The target is a thiol-disulfide isomerase/thioredoxin from Bacillales.

Target sequence: MKEMMELTSLDMVERFVSEHELSFLYVSQTNCSVCHALLPKIKMLLEEYPKIQLGHIDIHNVESIAEKYMIFTAPIMLLIIEQKEYVRADRFVRFNELKHKLDQIYELYTQSM

Starting minibinder sequence: MREEPPRTSRETEDMIAILRLAFAILRDKRDGEARGRARRVIRQAGRIARATGNQAVLRAIRELRAQ

Modelled complex:
């Protein structure tokens, strides 16, 4: 199962994205059944990408992240590379499309020499 | 009333994101293999955009190259 780090402050989020080449942020909120249902599937998908580090954020614990990343709904999934957003998905995510985007980015950026 | 931009679609937005990354790789002066892959991505995107008339992608390449 993909390891997941709980990020409970903006400082922790900023450290997380700065310390890892590829950061996947899963942003949820309290009492979100869709968030609970999608997270296991995201963790399973991300096992295919060892260098992508998974961070989880409850938006109620880190309200300032909503302004920084323009988050208006939950769940929101973000791929951050060198502190810039390259992928954004929400509850209507199509896993085949997300996988395709992640495959393209991962091959381009990480090169398995 | 929400209107879609006439030249932008989800596929176009996805390609522009990958182009942003490819140009970032070239600017970061990473190793030759990464830079080679980035150049191939840019060429392929340009070729497809010309063949399909995708002006948003062509504009994005032009703007990213100028940075």
């Amino acid at each position: 199962m993909k390891e997941m780090m709980e990020l409970t402050s903006l400082d922790m989020v900023e450290r997380f994205v700065s310390e890892h080449e590829l950061s996947f942020l899963y942003v949820s909120q309290t009492n979100c059944s869709v968030c609970h249902a999608l997270l296991p599937k995201i963790k399973m998908l991300l096992e295919e990408y060892p260098k992508i580090q998974l961070g989880h954020i409850d938006i109620h614990n880190v309200e300032s992240i909503a302004e920084k990343y323009m988050i208006f709904t939950a769940p929101i999934m973000l791929l951050i590379i060198e502190q810039k957003e390259y992928v954004r998905a929400d509850r209507f995510v199509r896993f085949n499309e997300l996988k395709h985007k992640l495959d393209q980015i991962y091959e381009l950026y990480t090169q398995s020499m | 009333m929400r209107e879609e931009p006439p030249r932008t679609s989800r596929e176009t937005e996805d390609m522009i994101a990958i182009l942003r990354l490819a140009f970032a790789i070239l600017r970061d002066k990473r190793d030759g293999e990464a830079r080679g892959r980035a150049r191939r991505v840019i060429r392929q995107a340009g070729r497809i955009a010309r063949a399909t008339g995708n002006q948003a992608v062509l504009r994005a390449i032009r703007e990213l190259r100028a940075q």

All structures and changes in binding described here are computed predictions, not laboratory measurements.

The first mutant carries R30I, at a binder loop arginine that has no lasting contact with the target. Introducing R30I greatly lowers the binder's predicted affinity. Ile30 makes no stable contact either, and binder Arg37 gains a hydrogen bond to the backbone of target Gln111, so the contacts do not explain the loss. The starting sequence remains the working design, on which edits are made until a mutant improves on it.

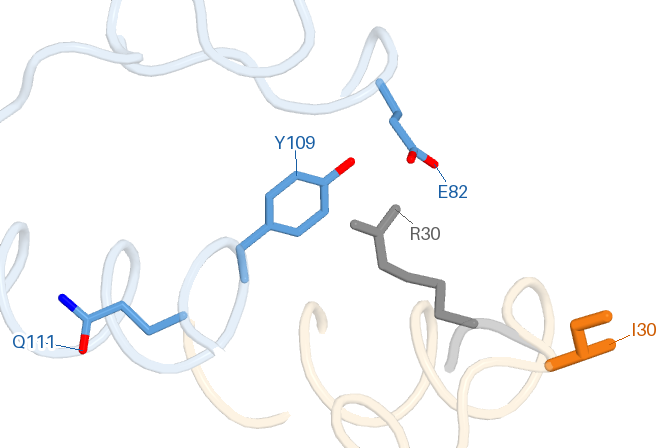
R30I with target Glu82, Tyr109 and Gln111, showing the old side chain in gray, the new one in orange and the target's residues in blue. Here and below, any dashes link polar atoms that lie close in one sampled model; some don't hold up in repeat predictions, and the text doesn't count them.

L21A+A38E changes both binder helices. Leu21, in helix 1, sits against target Ile81, Tyr86, Ile105, Leu108 and Tyr109, while Ala38, in helix 2, only grazes target Leu108. The model reports severely impaired binding and cannot place the mutant reliably. Alanine probably leaves a hydrophobic pocket unfilled, and glutamate may bring a charge too near the target's leucine, but the two effects cannot be separated.

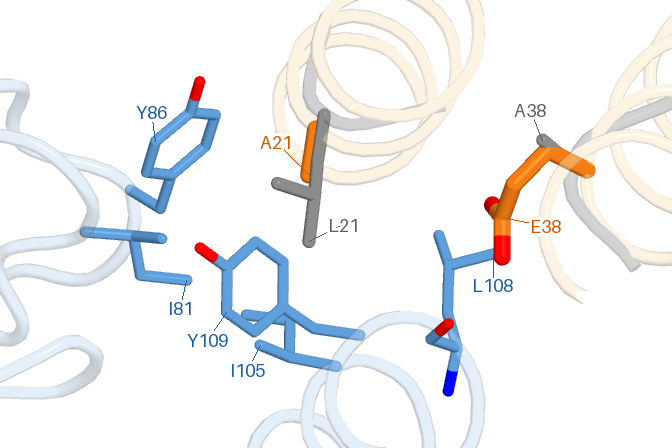
L21A+A38E laid onto the working design's pose, with target Ile81, Tyr86, Ile105, Leu108 and Tyr109.

L21I puts an isomer of leucine among those same hydrophobic target residues. Under this edit, predicted affinity goes down sharply, and no dependable binding arrangement emerges. Isoleucine matches leucine in size but branches closer to the backbone, which suggests that the pocket selects for shape as well as hydrophobicity.

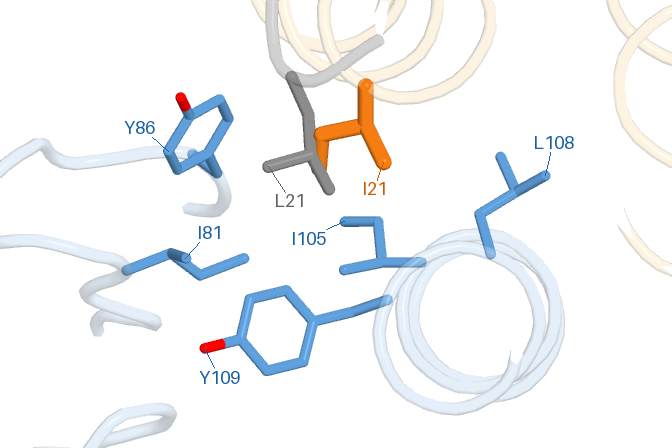
L21I with target Ile81, Tyr86, Ile105, Leu108 and Tyr109.

I18L+D28H alters helix 1, where binder Ile18 rests on target Gln104 and Ile105, and binder Asp28 lies near the similarly charged target Glu82. The modelled effect is a much tighter hold, and this mutant becomes the working design. Leu18 keeps both contacts and also reaches target Leu108, while His28 has no regular partner on the target. Fuller packing and relief of charge repulsion are both plausible causes, and neither edit can be credited alone.

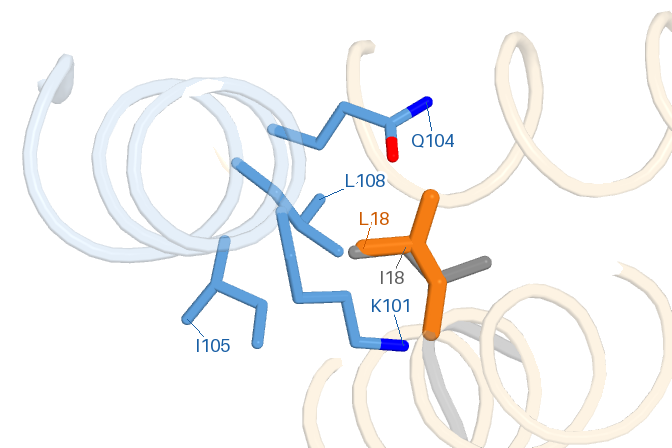
I18L with target Lys101, Gln104, Ile105 and Leu108.

I25W enlarges a helix 1 residue of the binder that lies against target Leu108 and Tyr109. According to the prediction, it makes the binder far worse at holding the target. The mutant's placement is uncertain, but a likely reason is that the indole ring is too bulky for the space isoleucine occupies.

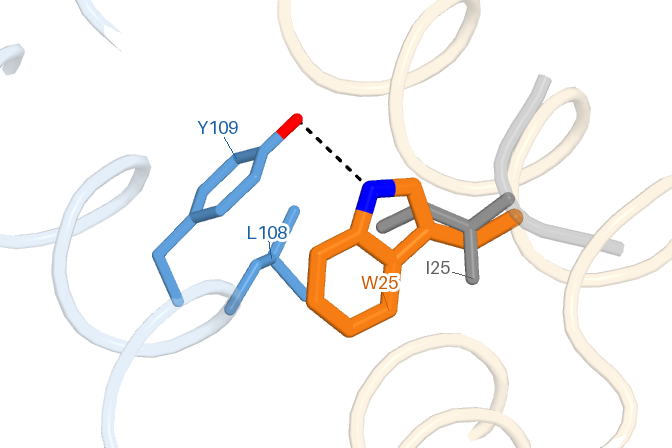
I25W with target Leu108 and Tyr109.

R10D reverses a charge early in helix 1. Binder Arg10 forms a salt bridge with target Glu97 in the starting design, but has no consistent contact in the working design. Introducing R10D keeps predicted affinity about the same, and the edit is not carried forward. Asp10 sits near the negative charge of Glu97 at no evident cost, suggesting that this position contributes little.

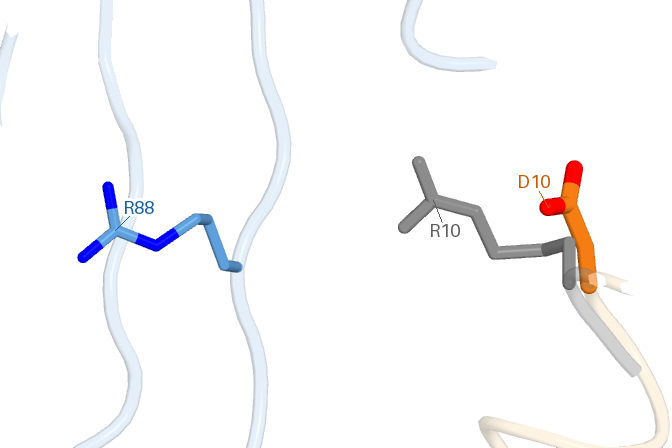
R10D with target Arg88.

L18F+V41L enlarges binder Leu18, which contacts target Gln104, Ile105 and Leu108, and binder Val41, which meets Leu108 from helix 2. The model returns strongly impaired binding. Phe18 keeps the same partners, Leu41 only brushes Leu108, and a salt bridge from binder Lys29 to target Glu82 disappears. One or both larger side chains may keep the helices from seating closely.

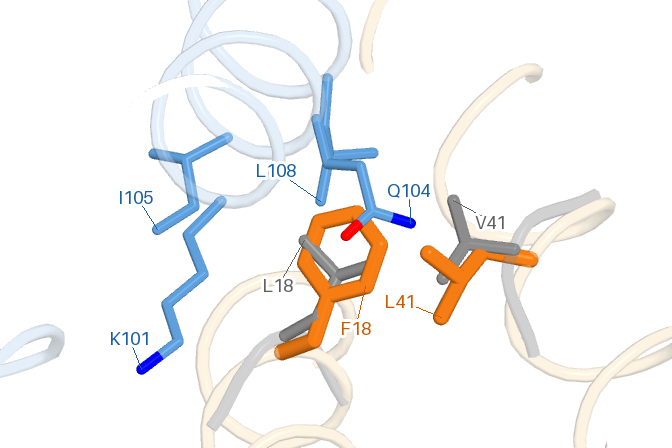
L18F+V41L with target Lys101, Gln104, Ile105 and Leu108.

L21V shortens the binder side chain that lies among target Ile81, Tyr86, Ile105, Leu108 and Tyr109. Under L21V, computed affinity falls steeply. Val21 no longer reaches Tyr109, though it keeps the other contacts, and binder Lys29 loses its salt bridge to target Glu82. Valine branches near the backbone as isoleucine does, so it probably shares that poor fit.

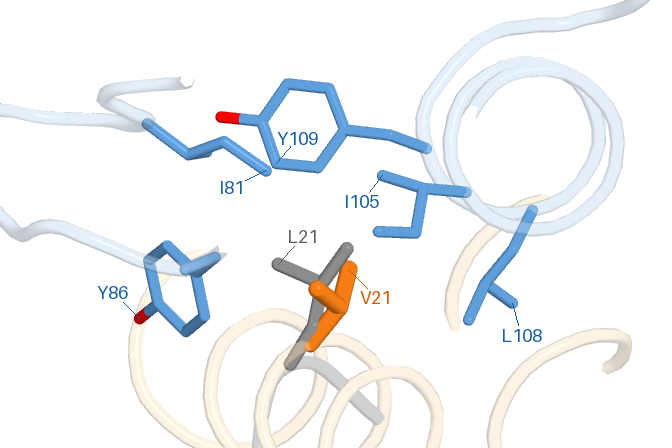
L21V with target Ile81, Tyr86, Ile105, Leu108 and Tyr109.

A22M+R37S places an edit in each helix. Binder Ala22 just reaches target Leu108, whereas binder Arg37 hydrogen bonds to the backbone of target Glu107, Leu108 and Gln111 and lies against the latter two. The predicted hold is far looser, with no reliable pose to inspect. Methionine may crowd Leu108, and serine is probably too short to replace arginine's packing; either could be responsible.

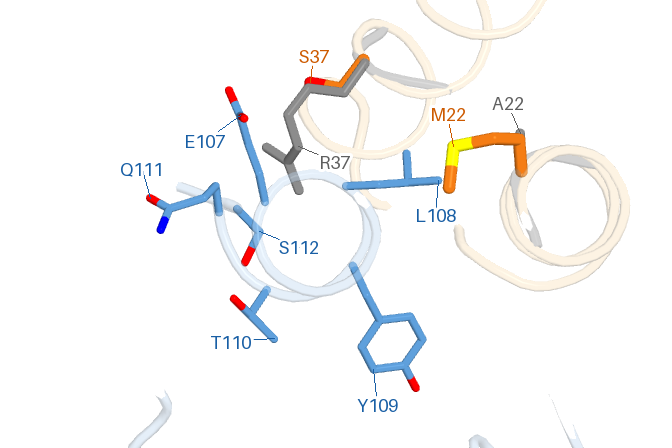
A22M+R37S laid onto the working design's pose, with target Glu107, Leu108, Tyr109, Thr110, Gln111 and Ser112.

L18N+R37L replaces the same arginine together with binder Leu18, the neighbor of target Gln104, Ile105 and Leu108. The prediction has this mutant much worse at holding the target and leaves its position unresolved. Polar asparagine is likely a poor match for the largely hydrophobic patch, and a leucine side chain cannot make arginine's hydrogen bonds, although each edit's share is unknown.

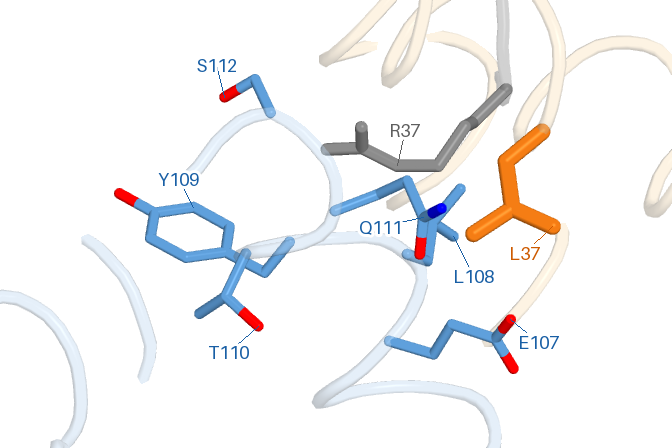
R37L with target Glu107, Leu108, Tyr109, Thr110, Gln111 and Ser112.

R20I+V41L involves binder Arg20, which reaches from helix 1 to a target strand, hydrogen bonding to the Glu85 backbone and leaning on Tyr86. Binder Val41 contacts target Leu108. Introducing the pair lowers predicted affinity. Ile20 retains Tyr86 without the hydrogen bond, and Leu41 hardly meets Leu108. Binder Leu18 and Lys29 also lose their respective contacts with target Leu108 and Glu82. Disturbed packing around Leu108 may contribute, though neither edit is tested alone.

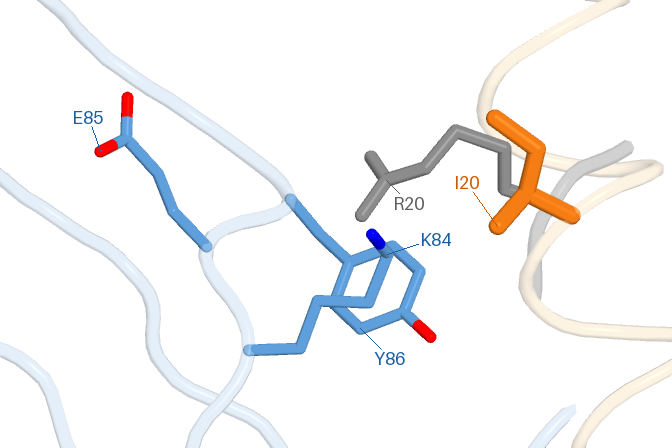
R20I with target Lys84, Glu85 and Tyr86.

E33D shortens binder Glu33 in helix 2, which lies against the target's terminal Met113 and hydrogen bonds to its backbone. Modelled binding is essentially unaltered, and the working design keeps Glu33. Asp33 gives up Met113 and only skims target Gln111, so the contact with the chain end appears dispensable.

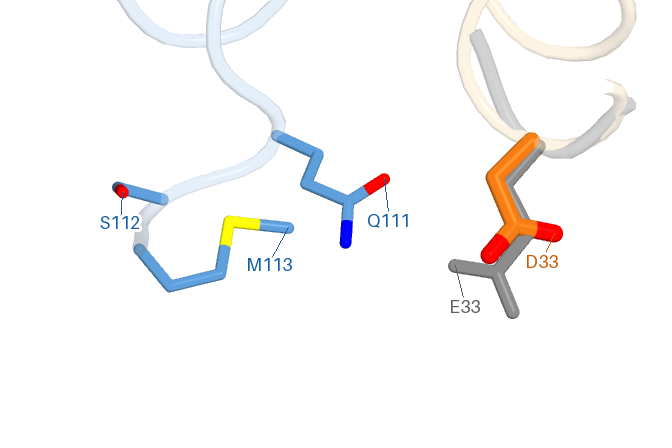
E33D with target Gln111, Ser112 and Met113.

E3L falls in the binder's N-terminal loop, where Glu3 has no persistent target contact. Under E3L, predicted affinity goes up, and the edit joins I18L+D28H in the working design. Leu3 itself only grazes target Gln104, but binder Met1 now settles against target Gln104 and Glu107 and makes a backbone hydrogen bond to the latter. The benefit may be indirect, with a less charged, more hydrophobic tail lying more readily along the target helix.

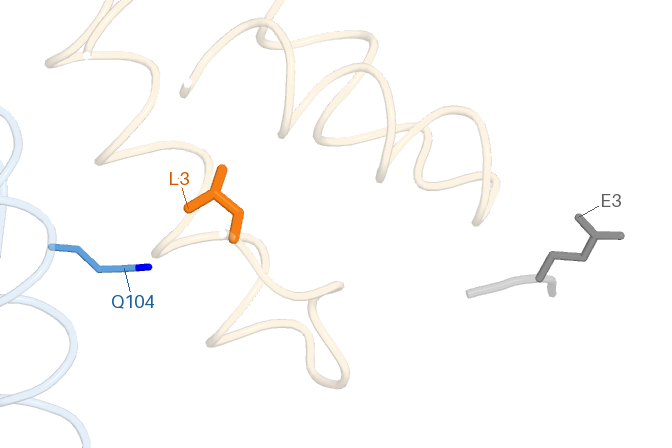
E3L with target Gln104, the previous binder laid onto the new pose.

L21I is now made in this working design, where binder Leu21 still contacts target Ile81, Tyr86, Ile105, Leu108 and Tyr109. The computed effect is a much looser hold. Like valine, Ile21 misses Tyr109, and a new hydrogen bond from binder Asp31 to target Gln111 does not compensate. Leucine's more distant branch point probably lets it span the whole pocket.

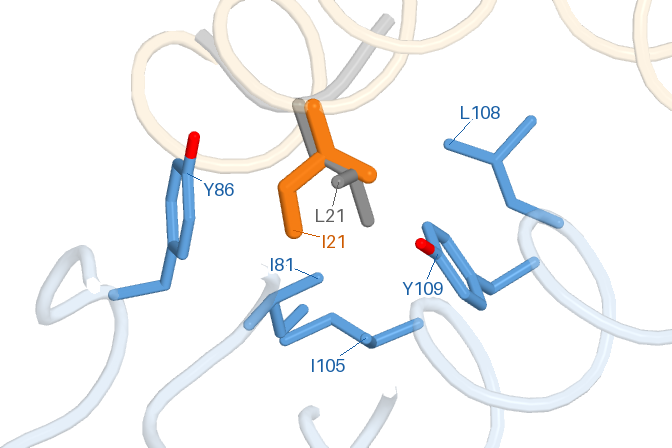
L21I with target Ile81, Tyr86, Ile105, Leu108 and Tyr109.

A24L+R37E changes binder Ala24, in faint contact with target Tyr86, and binder Arg37, which here hydrogen bonds to the backbone of target Glu107 and Leu108 and rests on Leu108 and Gln111. According to the prediction, the mutant holds the target about as well as before, and it is not kept. Leu24 meets target Glu82. Glu37 preserves the packing, but loses the hydrogen bonds and approaches the like charge of Glu107.

Elsewhere, binder Ile25 and Lys29 pick up target Ser112 and binder Ala34 picks up target Gln111, while Ile25 leaves target Tyr109 and binder Met1 loses its hydrogen bond. New packing may offset the losses; in this combination, at least, arginine is not required at position 37.

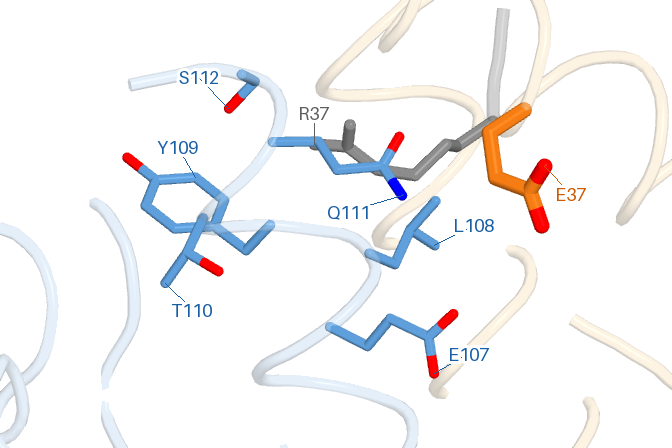
R37E with target Glu107, Leu108, Tyr109, Thr110, Gln111 and Ser112.

K29Y replaces a lysine in the loop between the binder's helices, where it lies against target Tyr109. Introducing K29Y lowers predicted affinity by a wide margin. Tyr29 makes only glancing contact with Tyr109, and the salt bridge from binder Arg10 to target Glu97, present in this working design, is lost. A rigid ring may be unable to follow the surface as flexible lysine does.

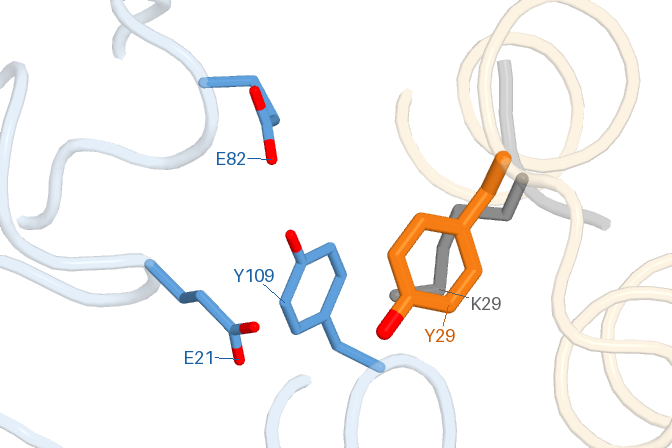
K29Y with target Glu21, Glu82 and Tyr109.

D14N neutralizes binder Asp14 in helix 1, which lies against target Lys101 and forms a salt bridge with it. The model shows binding about unchanged, so Asp14 stays. Asn14 keeps the packing without the salt bridge, suggesting that the charge pairing adds little.

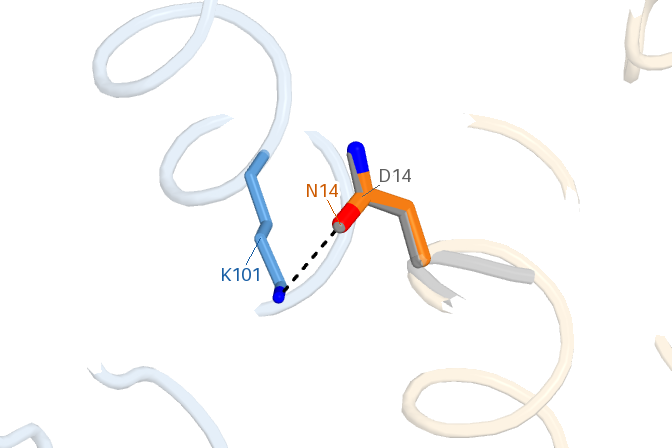
D14N with target Lys101.

R20M replaces the binder arginine that contacts target Tyr86 and hydrogen bonds to the backbone of target Glu85. Under R20M, predicted affinity holds roughly steady, and the edit is not adopted. Met20 still lies on Tyr86 but makes no hydrogen bond, so a long, flexible side chain against the ring seems to be enough.

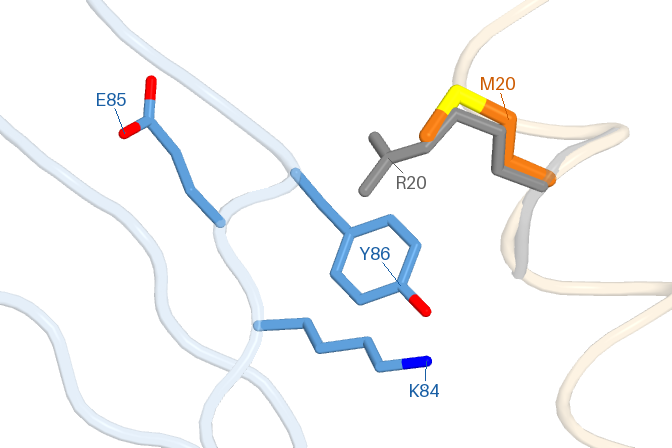
R20M with target Lys84, Glu85 and Tyr86.

L18Y puts an aromatic ring where binder Leu18 meets target Gln104, Ile105 and Leu108. The expected effect is a looser hold. Tyr18 keeps those partners and adds a hydrogen bond to the Gln104 backbone, but binder Met1 loses its backbone hydrogen bond to target Glu107. The ring may be too bulky here, which would also fit the mutant containing Phe18.

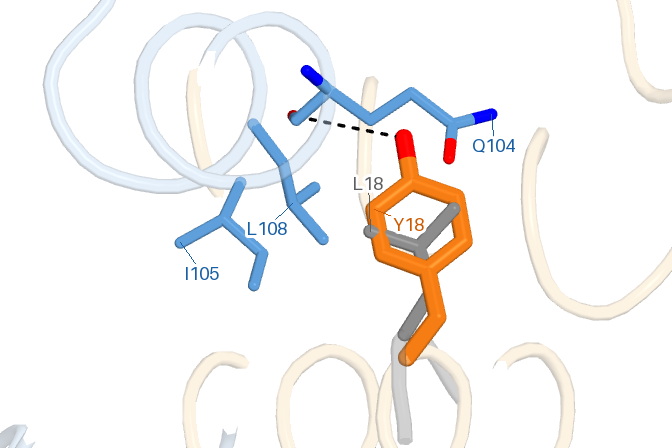
L18Y with target Gln104, Ile105 and Leu108.

The best design overall carries E3L+I18L+D28H. It is predicted to bind far better than the starting design, and its interface is modelled with confidence.

Final sequence: MRLEPPRTSRETEDMIALLRLAFAILRHKRDGEARGRARRVIRQAGRIARATGNQAVLRAIRELRAQ

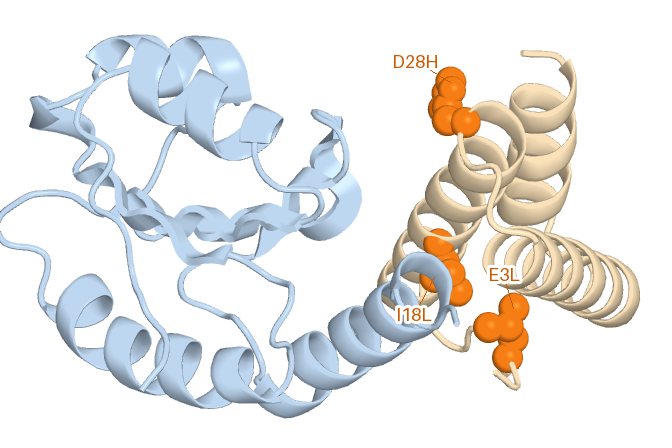
The whole final complex, with the target in pale blue, the binder in pale orange and the side chains changed by E3L+I18L+D28H as orange spheres.

The predictions favor a binder that covers the target's hydrophobic surface at Ile81, Tyr86, Ile105, Leu108 and Tyr109 with closely fitting aliphatic side chains. On the binder, that means leucine at 21 above all, with leucine at 18 and isoleucine at 25. Around this core, they favor lysine at 29, a long side chain such as arginine or methionine at 20, and leucine at 3, which appears to help the N-terminal tail engage. Histidine in place of aspartate at 28, valine at 41 and a residue at 37 long enough to reach target Leu108 and Gln111 have support only from paired edits. The polar contacts of binder positions 10, 14 and 33 seem to matter little.

The predictions disfavor isoleucine or valine at binder position 21, bulky aromatic rings at 18, 25 and 29, and, for reasons the contacts do not reveal, isoleucine in place of Arg30.